Designing a minibinder against a MafI family immunity protein

The target, a MafI family immunity protein from Pseudomonadota, or possibly one domain of it: MTEDQVPEFVDAIIATGCPISAVGHDIYVFAEIDLPDEDIDRVAAEIHAICERYGERDHLRLEIVAYLRSLGRFLDLPKDTVH

The starting binder, 92 residues long: SRMERRILEILKEMLEKVEGEEEEKLSEKALEELSRLVSEIERIILENIDDVSIALFFHFAFVRSAVRFKKKKSKVRKFLKDFIEYLERELQ

Here is the predicted structure of the unmutated complex.
Amino acid sequence: MTEDQVPEFVDAIIATGCPISAVGHDIYVFAEIDLPDEDIDRVAAEIHAICERYGERDHLRLEIVAYLRSLGRFLDLPKDTVH
Amino acid sequence: SRMERRILEILKEMLEKVEGEEEEKLSEKALEELSRLVSEIERIILENIDDVSIALFFHFAFVRSAVRFKKKKSKVRKFLKDFIEYLERELQ
């Protein structure tokens, strides 16, 4: 995955209904995924397909966080309180 | 990596505990044990956050959710097997 693809990747994740948010400026997390069983199976399959399509880029974590923050999707919690 | 091997060993322990359950509703003892192991995986992830891929993080989130919301045995098993398969591919 390239840096130019970060917006489309994150938008695809959000479109699944996944509750992804930034924490501070350097971490993204999921809120608790509390979905009906039928929706959880679909969301899990869609997210894994998206990850396969775009590939993983550990170096893009900060870019993903920055994009999430630009969308207003962030929490102001310390790292050790996000489980 | 060493991180991935540590997580894989914990996931296999979790799968054994799930397969030891006779009913689809997991016992409170099993859920307590699974929750402890989820917390151990979470600690490993946070200690190695720069090496954690987004795909690994998603797999963990679904396993954690299944345990915390006390999903049925079959659902917990499914997400455990999915995460194990992912890590086994990454470790080849």

The target site has a hydrophobic patch, including Y28, F30, I33, I40, A44 and I47, bordered by the acidic E32, D37 and D41. The binder lays its third helix along the patch and meets the acids with R68, K71 and K75. All structures and binding changes here are computed, not measured. Each variant is compared with the baseline, the best design so far.

What do E to L at position 42 and F to V at position 58 together do to affinity?

Result: They sharply lower predicted affinity. In the baseline, binder E42 hydrogen-bonds to target H83, and binder F58 nestles among target I13, C18, F30, I47 and C51. Valine may underfill that pocket, but the variant has no reliable placement, and the pair cannot tell us which mutation is responsible.

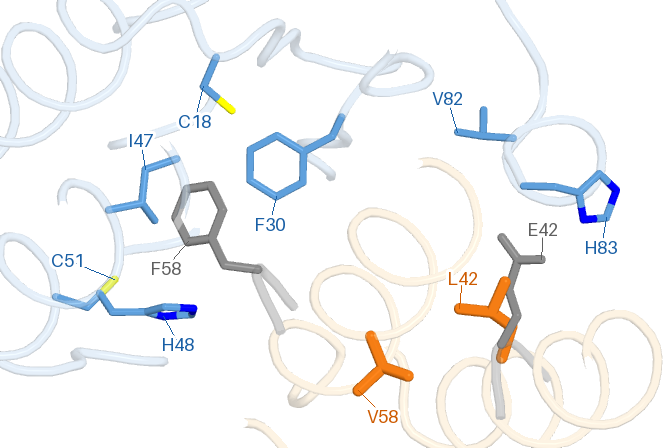
E to L at position 42 and F to V at position 58 on the earlier pose, with old side chains gray, new ones orange, and target residues, including F30, I47 and H83, blue. Only one of the repeated predictions is pictured each time, with dashes for its possible hydrogen bonds; the text goes by what most predictions agree on, which may be fewer bonds.

What would you expect from S to R at position 53?

Result: Expect much weaker binding. Binder S53 sits in the loop before the third helix, against target E56. Arginine might seem a good partner for that acid, yet no convincing complex forms, perhaps because the loop cannot accommodate its bulk.

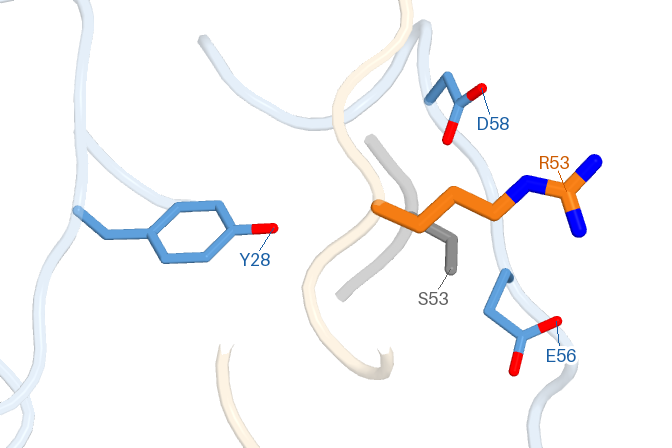
S to R at position 53 on the earlier pose, with target Y28, E56 and D58.

Could E to L at position 42, alone, weaken the interaction?

Result: Yes, it is predicted to weaken it greatly. Leucine at this second-helix position cannot hydrogen-bond to target H83, which may be why the binder finds no settled position. This mutation could account for the first variant's loss.

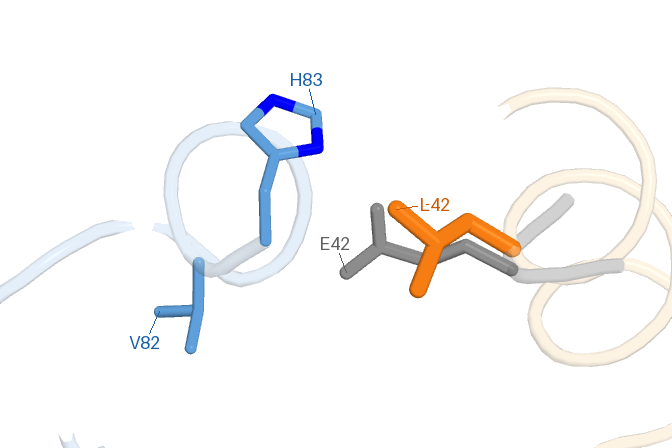
E to L at position 42 on the earlier pose, with target V82 and H83.

Is I to P at position 54 a gain or a loss for binding?

Result: A large predicted gain, and the new baseline. Isoleucine touches target F9, Y28 and E56. Proline keeps only F9, while binder D50 gains a backbone hydrogen bond to target H59. Proline often suits the start of a helix, so it may steady the third helix and the loop before it.

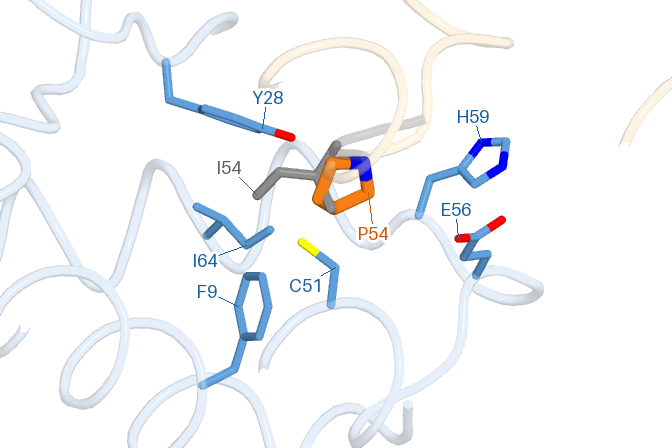
I to P at position 54, with target F9, Y28, E56 and H59.

Would you rate K to R at position 71 as positive, negative or null for affinity?

Result: Null, by prediction, so lysine stays. Either loop residue forms a salt bridge with target D37 and hydrogen-bonds to the backbone of target L35. Arginine's extra bond to the backbone of target I33 brings no evident benefit.

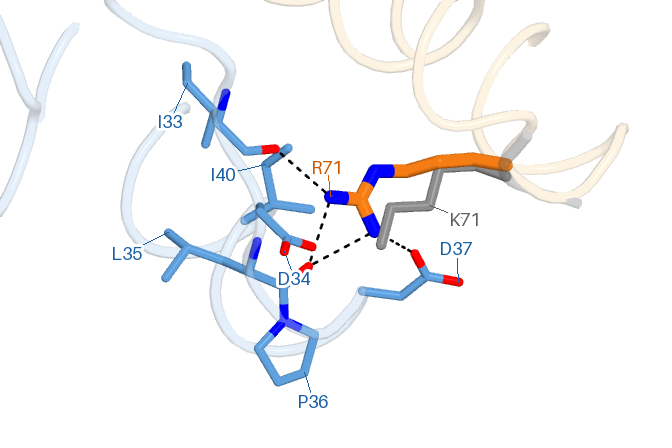
K to R at position 71, with target I33, L35 and D37.

Do S to M at position 53 and K to V at position 71 bring stronger binding than the baseline's?

Result: No, modelled binding weakens greatly, leaving no dependable complex. Binder S53 only grazes target Y28, E56 and H59, and methionine may crowd them. Valine cannot replace lysine's salt bridge to target D37. Either could be responsible.

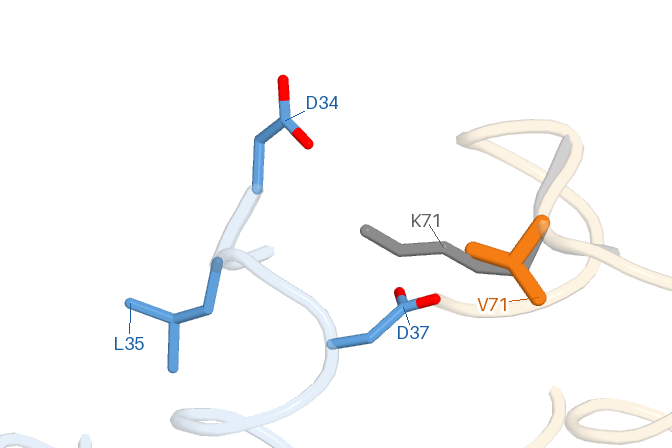
K to V at position 71 on the earlier pose, with target D34, L35 and D37.

What do S to Q at position 53 and F to V at position 62 do to affinity?

Result: They lower computed affinity. Glutamine hydrogen-bonds to target R57 and D58. In the third helix, phenylalanine covers target I40, V43, A44 and I47, whereas valine reaches I33 and I40. The binder also shifts, bringing its D51 near the like-charged target D58. New hydrogen bonds do not guarantee a net gain.

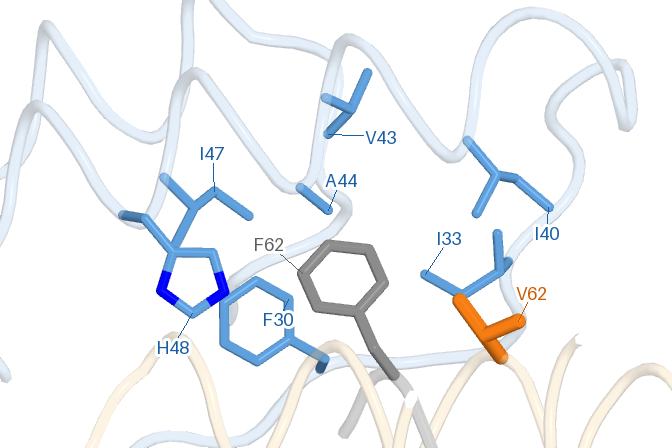
F to V at position 62, with target I33, I40, A44 and I47.

What would you expect from K to R at position 75?

Result: Expect roughly unchanged binding. From the fourth helix, lysine forms a salt bridge with target D41. Arginine keeps it and adds a salt bridge and backbone hydrogen bond to target D37, yet the baseline stands.

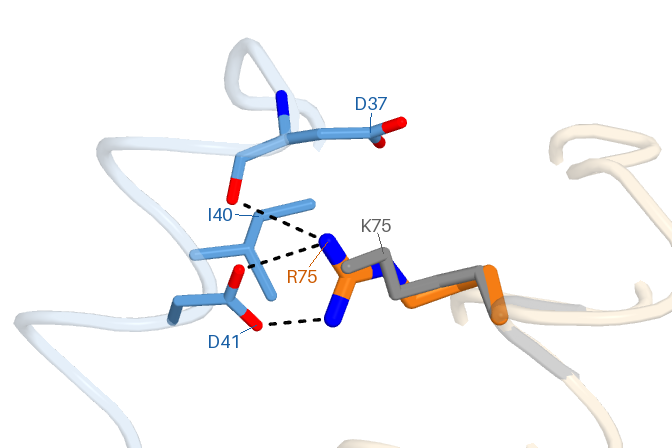
K to R at position 75, with target D37, I40 and D41.

Could F to V at position 57 weaken the interaction?

Result: Unlikely; predicted binding stays similar. Binder F57, in the third helix, rests on target Y28 and F30. Valine keeps only Y28, and two polar contacts elsewhere disappear. A smaller hydrophobic group seems sufficient, though phenylalanine is retained.

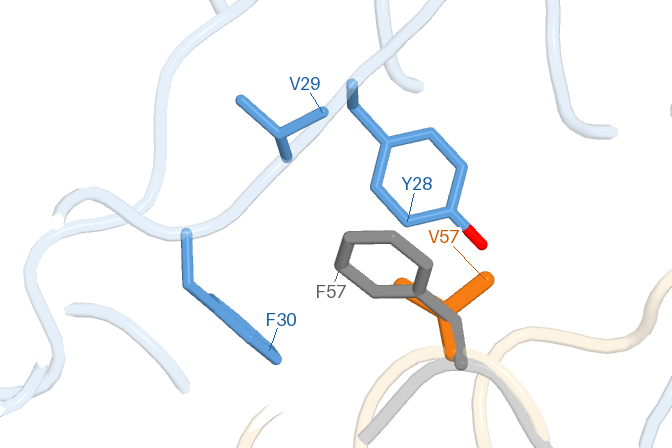
F to V at position 57, with target Y28, V29 and F30.

Is F to E at position 57 a gain or a loss?

Result: A large predicted loss, with no trustworthy placement. Since valine is tolerated, the likely problem is burying a charge against target Y28 and F30, more than losing the ring.

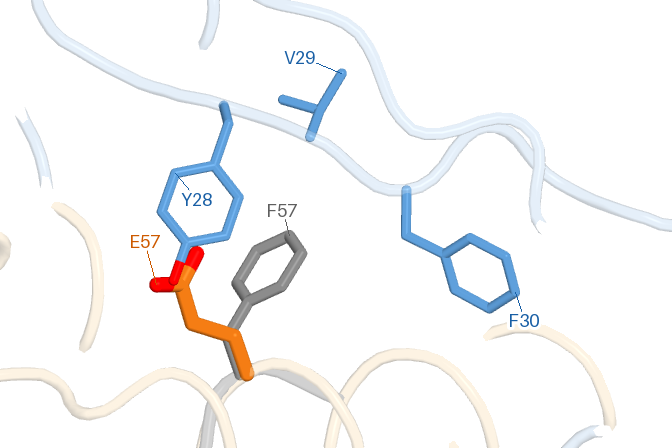
F to E at position 57 on the earlier pose, with target Y28, V29 and F30.

Is F to K at position 79 positive, negative or null for affinity?

Result: Negative, in the model. This fourth-helix residue trades packing against target I40 and A44 for a salt bridge with target D41, and binder D50 loses its bond to target H59. The charge pair apparently does not repay the lost contacts.

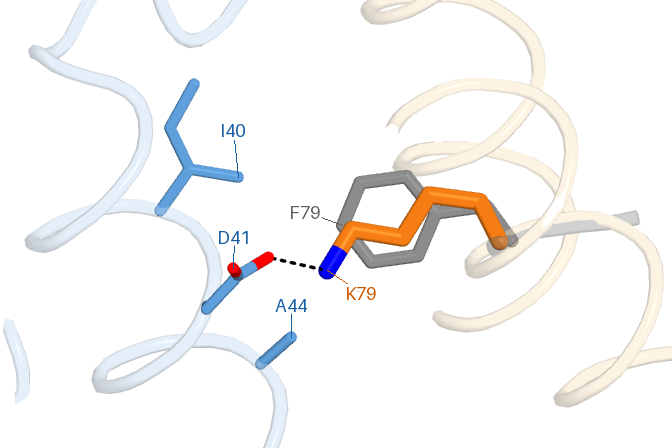
F to K at position 79, with target I40, D41 and A44.

Does F to G at position 69 bring stronger binding?

Result: No; computed binding about matches the baseline, which is kept. At the end of the third helix, phenylalanine lies against target E32, I33 and D34. Glycine makes no lasting contact, and binder R64 and R68 lose their salt bridges to target E32. The contacts do not explain this tolerance.

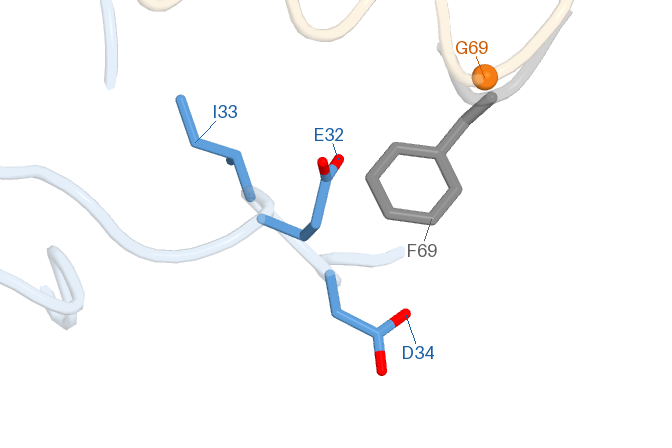
F to G at position 69, with target E32, I33 and D34.

What do F to L at position 62 and R to K at position 64 do to affinity?

Result: They raise predicted affinity, and both enter the baseline. Leucine keeps only target A44 among phenylalanine's partners, and lysine gives up arginine's bonds to target F30 and E32. Meanwhile binder F58 exchanges target I13 and C51 for A44 and H48, so the third helix may be seated better.

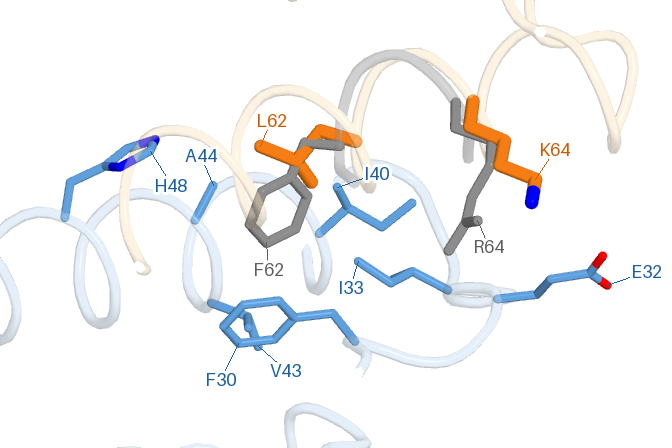
F to L at position 62 and R to K at position 64, with target F30, E32 and A44.

What would you expect from L to F at position 62?

Result: Expect weaker binding. The restored ring touches more of the target, namely I33, I40, V43, A44 and I47, but binder F58 leaves target C18 and A44 for I13 and C51. This reversal isolates leucine's benefit when binder K64 is present. Leucine may leave F58 room to settle.

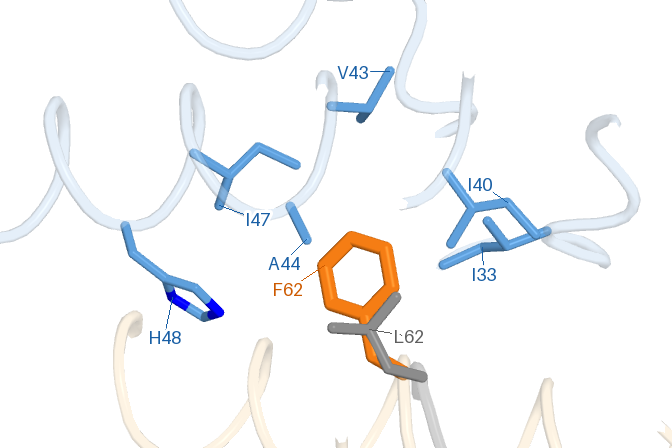
L to F at position 62, with target I33, I40, A44 and I47.

Could K to R at position 75 weaken the interaction on this baseline?

Result: Unlikely; it is predicted to strengthen it, and is carried forward. Arginine again pairs with both target D37 and D41, where lysine bridges only D41, and binder E90 gains a salt bridge to target R57. The same mutation was neutral earlier, so its value seems to depend on the residues at binder positions 62 and 64.

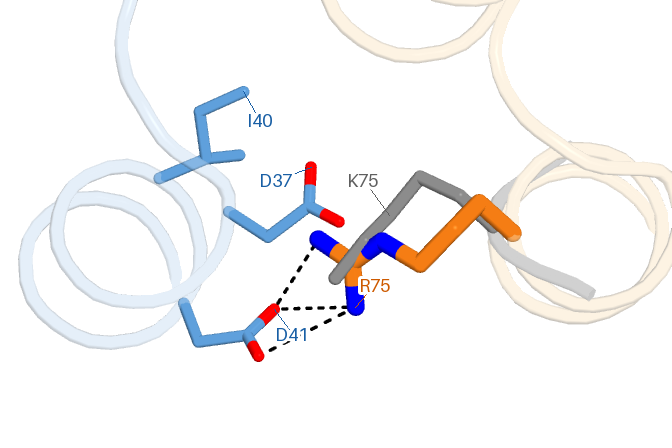
K to R at position 75, with target D37, I40 and D41.

Is A to H at position 55 a gain or a loss?

Result: Seemingly neither; the prediction is a wash, and alanine stays. Early in the third helix, histidine keeps alanine's contact with target C51 and adds a hydrogen bond to target H48. Losses elsewhere, including binder E90's salt bridge, may offset this.

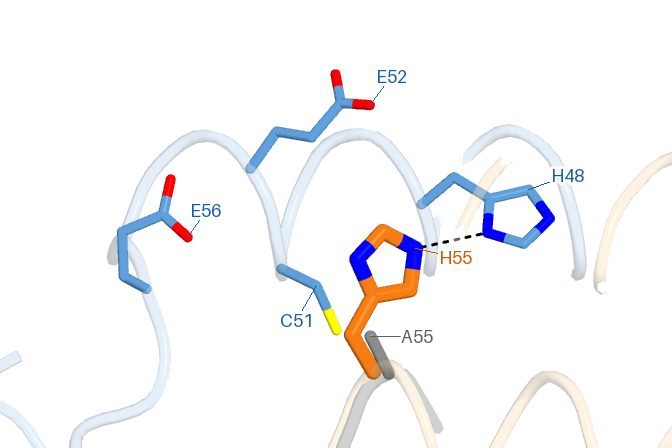
A to H at position 55, with target H48 and C51.

How would you rate K to H at position 64 with R to H at position 68: positive, negative or null?

Result: Strongly negative for predicted affinity, with no reliable docking. In the baseline, binder K64 only brushes target E32, while binder R68 forms a salt bridge with it. Histidine is mostly uncharged, so the pair probably removes attraction to this acidic edge.

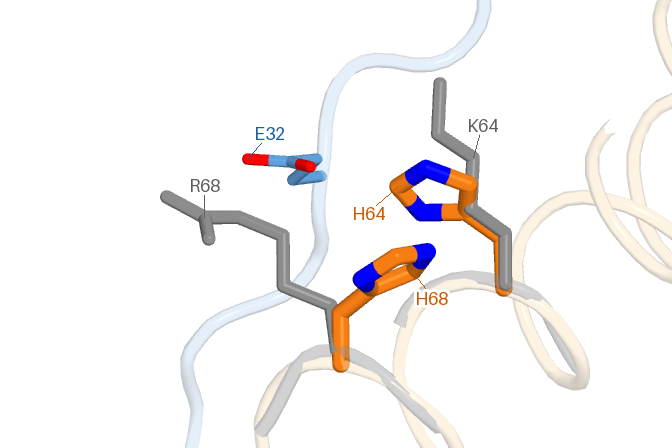
K to H at position 64 and R to H at position 68 on the earlier pose, with target E32.

Does F to L at position 58 bring stronger binding?

Result: No, modelled binding weakens greatly. Leucine keeps target F30, I47 and H48 but loses C18, I33 and A44. The pocket appears to need the broad aromatic ring.

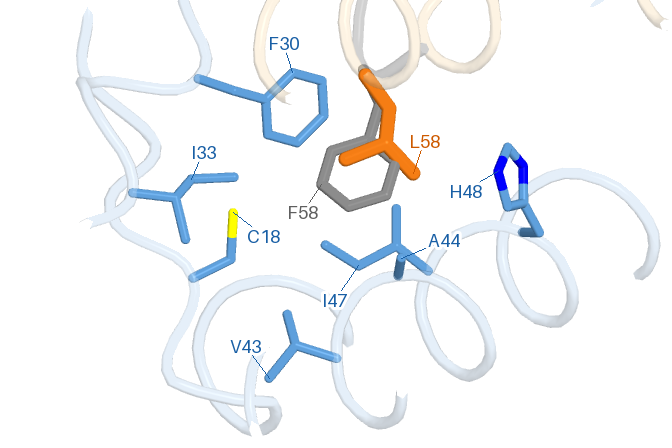
F to L at position 58, with target C18, F30, I33, A44, I47 and H48.

What does K to L at position 64 do to affinity?

Result: It sharply lowers predicted affinity, and the binder's placement becomes uncertain. Lysine's faint contact with target E32 does not explain so large a loss. Longer-range attraction may, since convincing complexes here have arginine or lysine at this position.

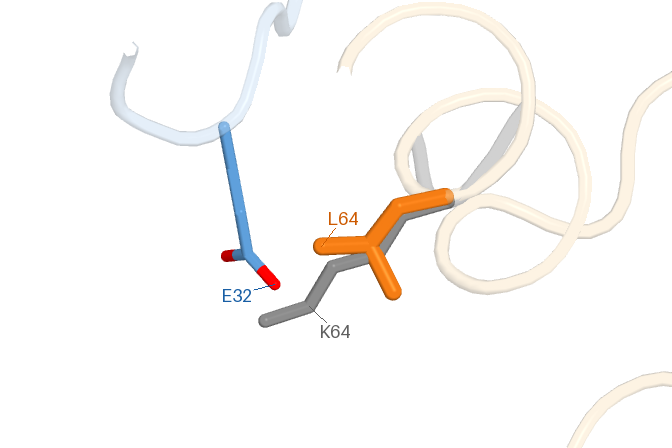
K to L at position 64 on the earlier pose, with target E32.

The best design overall is predicted to bind far better than the start. It carries I to P at position 54, F to L at position 62, R to K at position 64 and K to R at position 75.

Its sequence: SRMERRILEILKEMLEKVEGEEEEKLSEKALEELSRLVSEIERIILENIDDVSPALFFHFALVKSAVRFKKKKSRVRKFLKDFIEYLERELQ

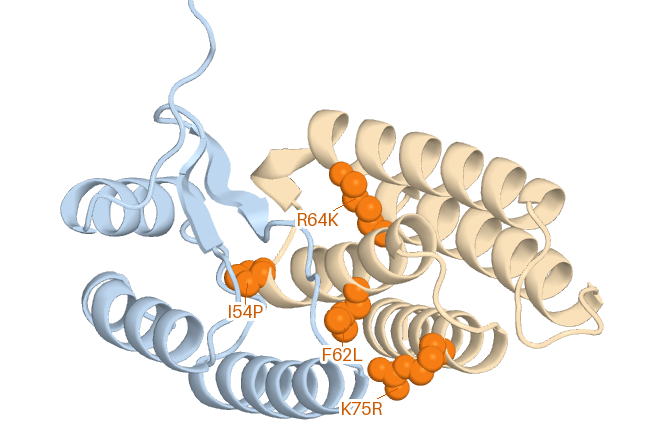
The final complex, with the target pale blue, the binder pale orange and side chains that differ from the start as orange spheres.

For this target, the predictions favor a binder with a hydrophobic third helix centered on F58, whose ring fills the pocket around target F30 and I47. They favor proline at binder position 54, a nonpolar residue at 57, leucine at 62 alongside K64, and phenylalanine at 79. Facing target E32, D37 and D41, the favored binder keeps positive side chains at 64, 68, 71 and 75, with arginine preferred at 75 once L62 and K64 are present. Binder position 55 tolerates histidine, and 69 tolerates glycine.

The predictions argue against glutamate at binder position 57, lysine at 79, a smaller residue at 58, leucine at 42 or 64, and probably anything bulky at 53. Extra contacts alone are a poor guide, so judge each mutation in the design that will carry it.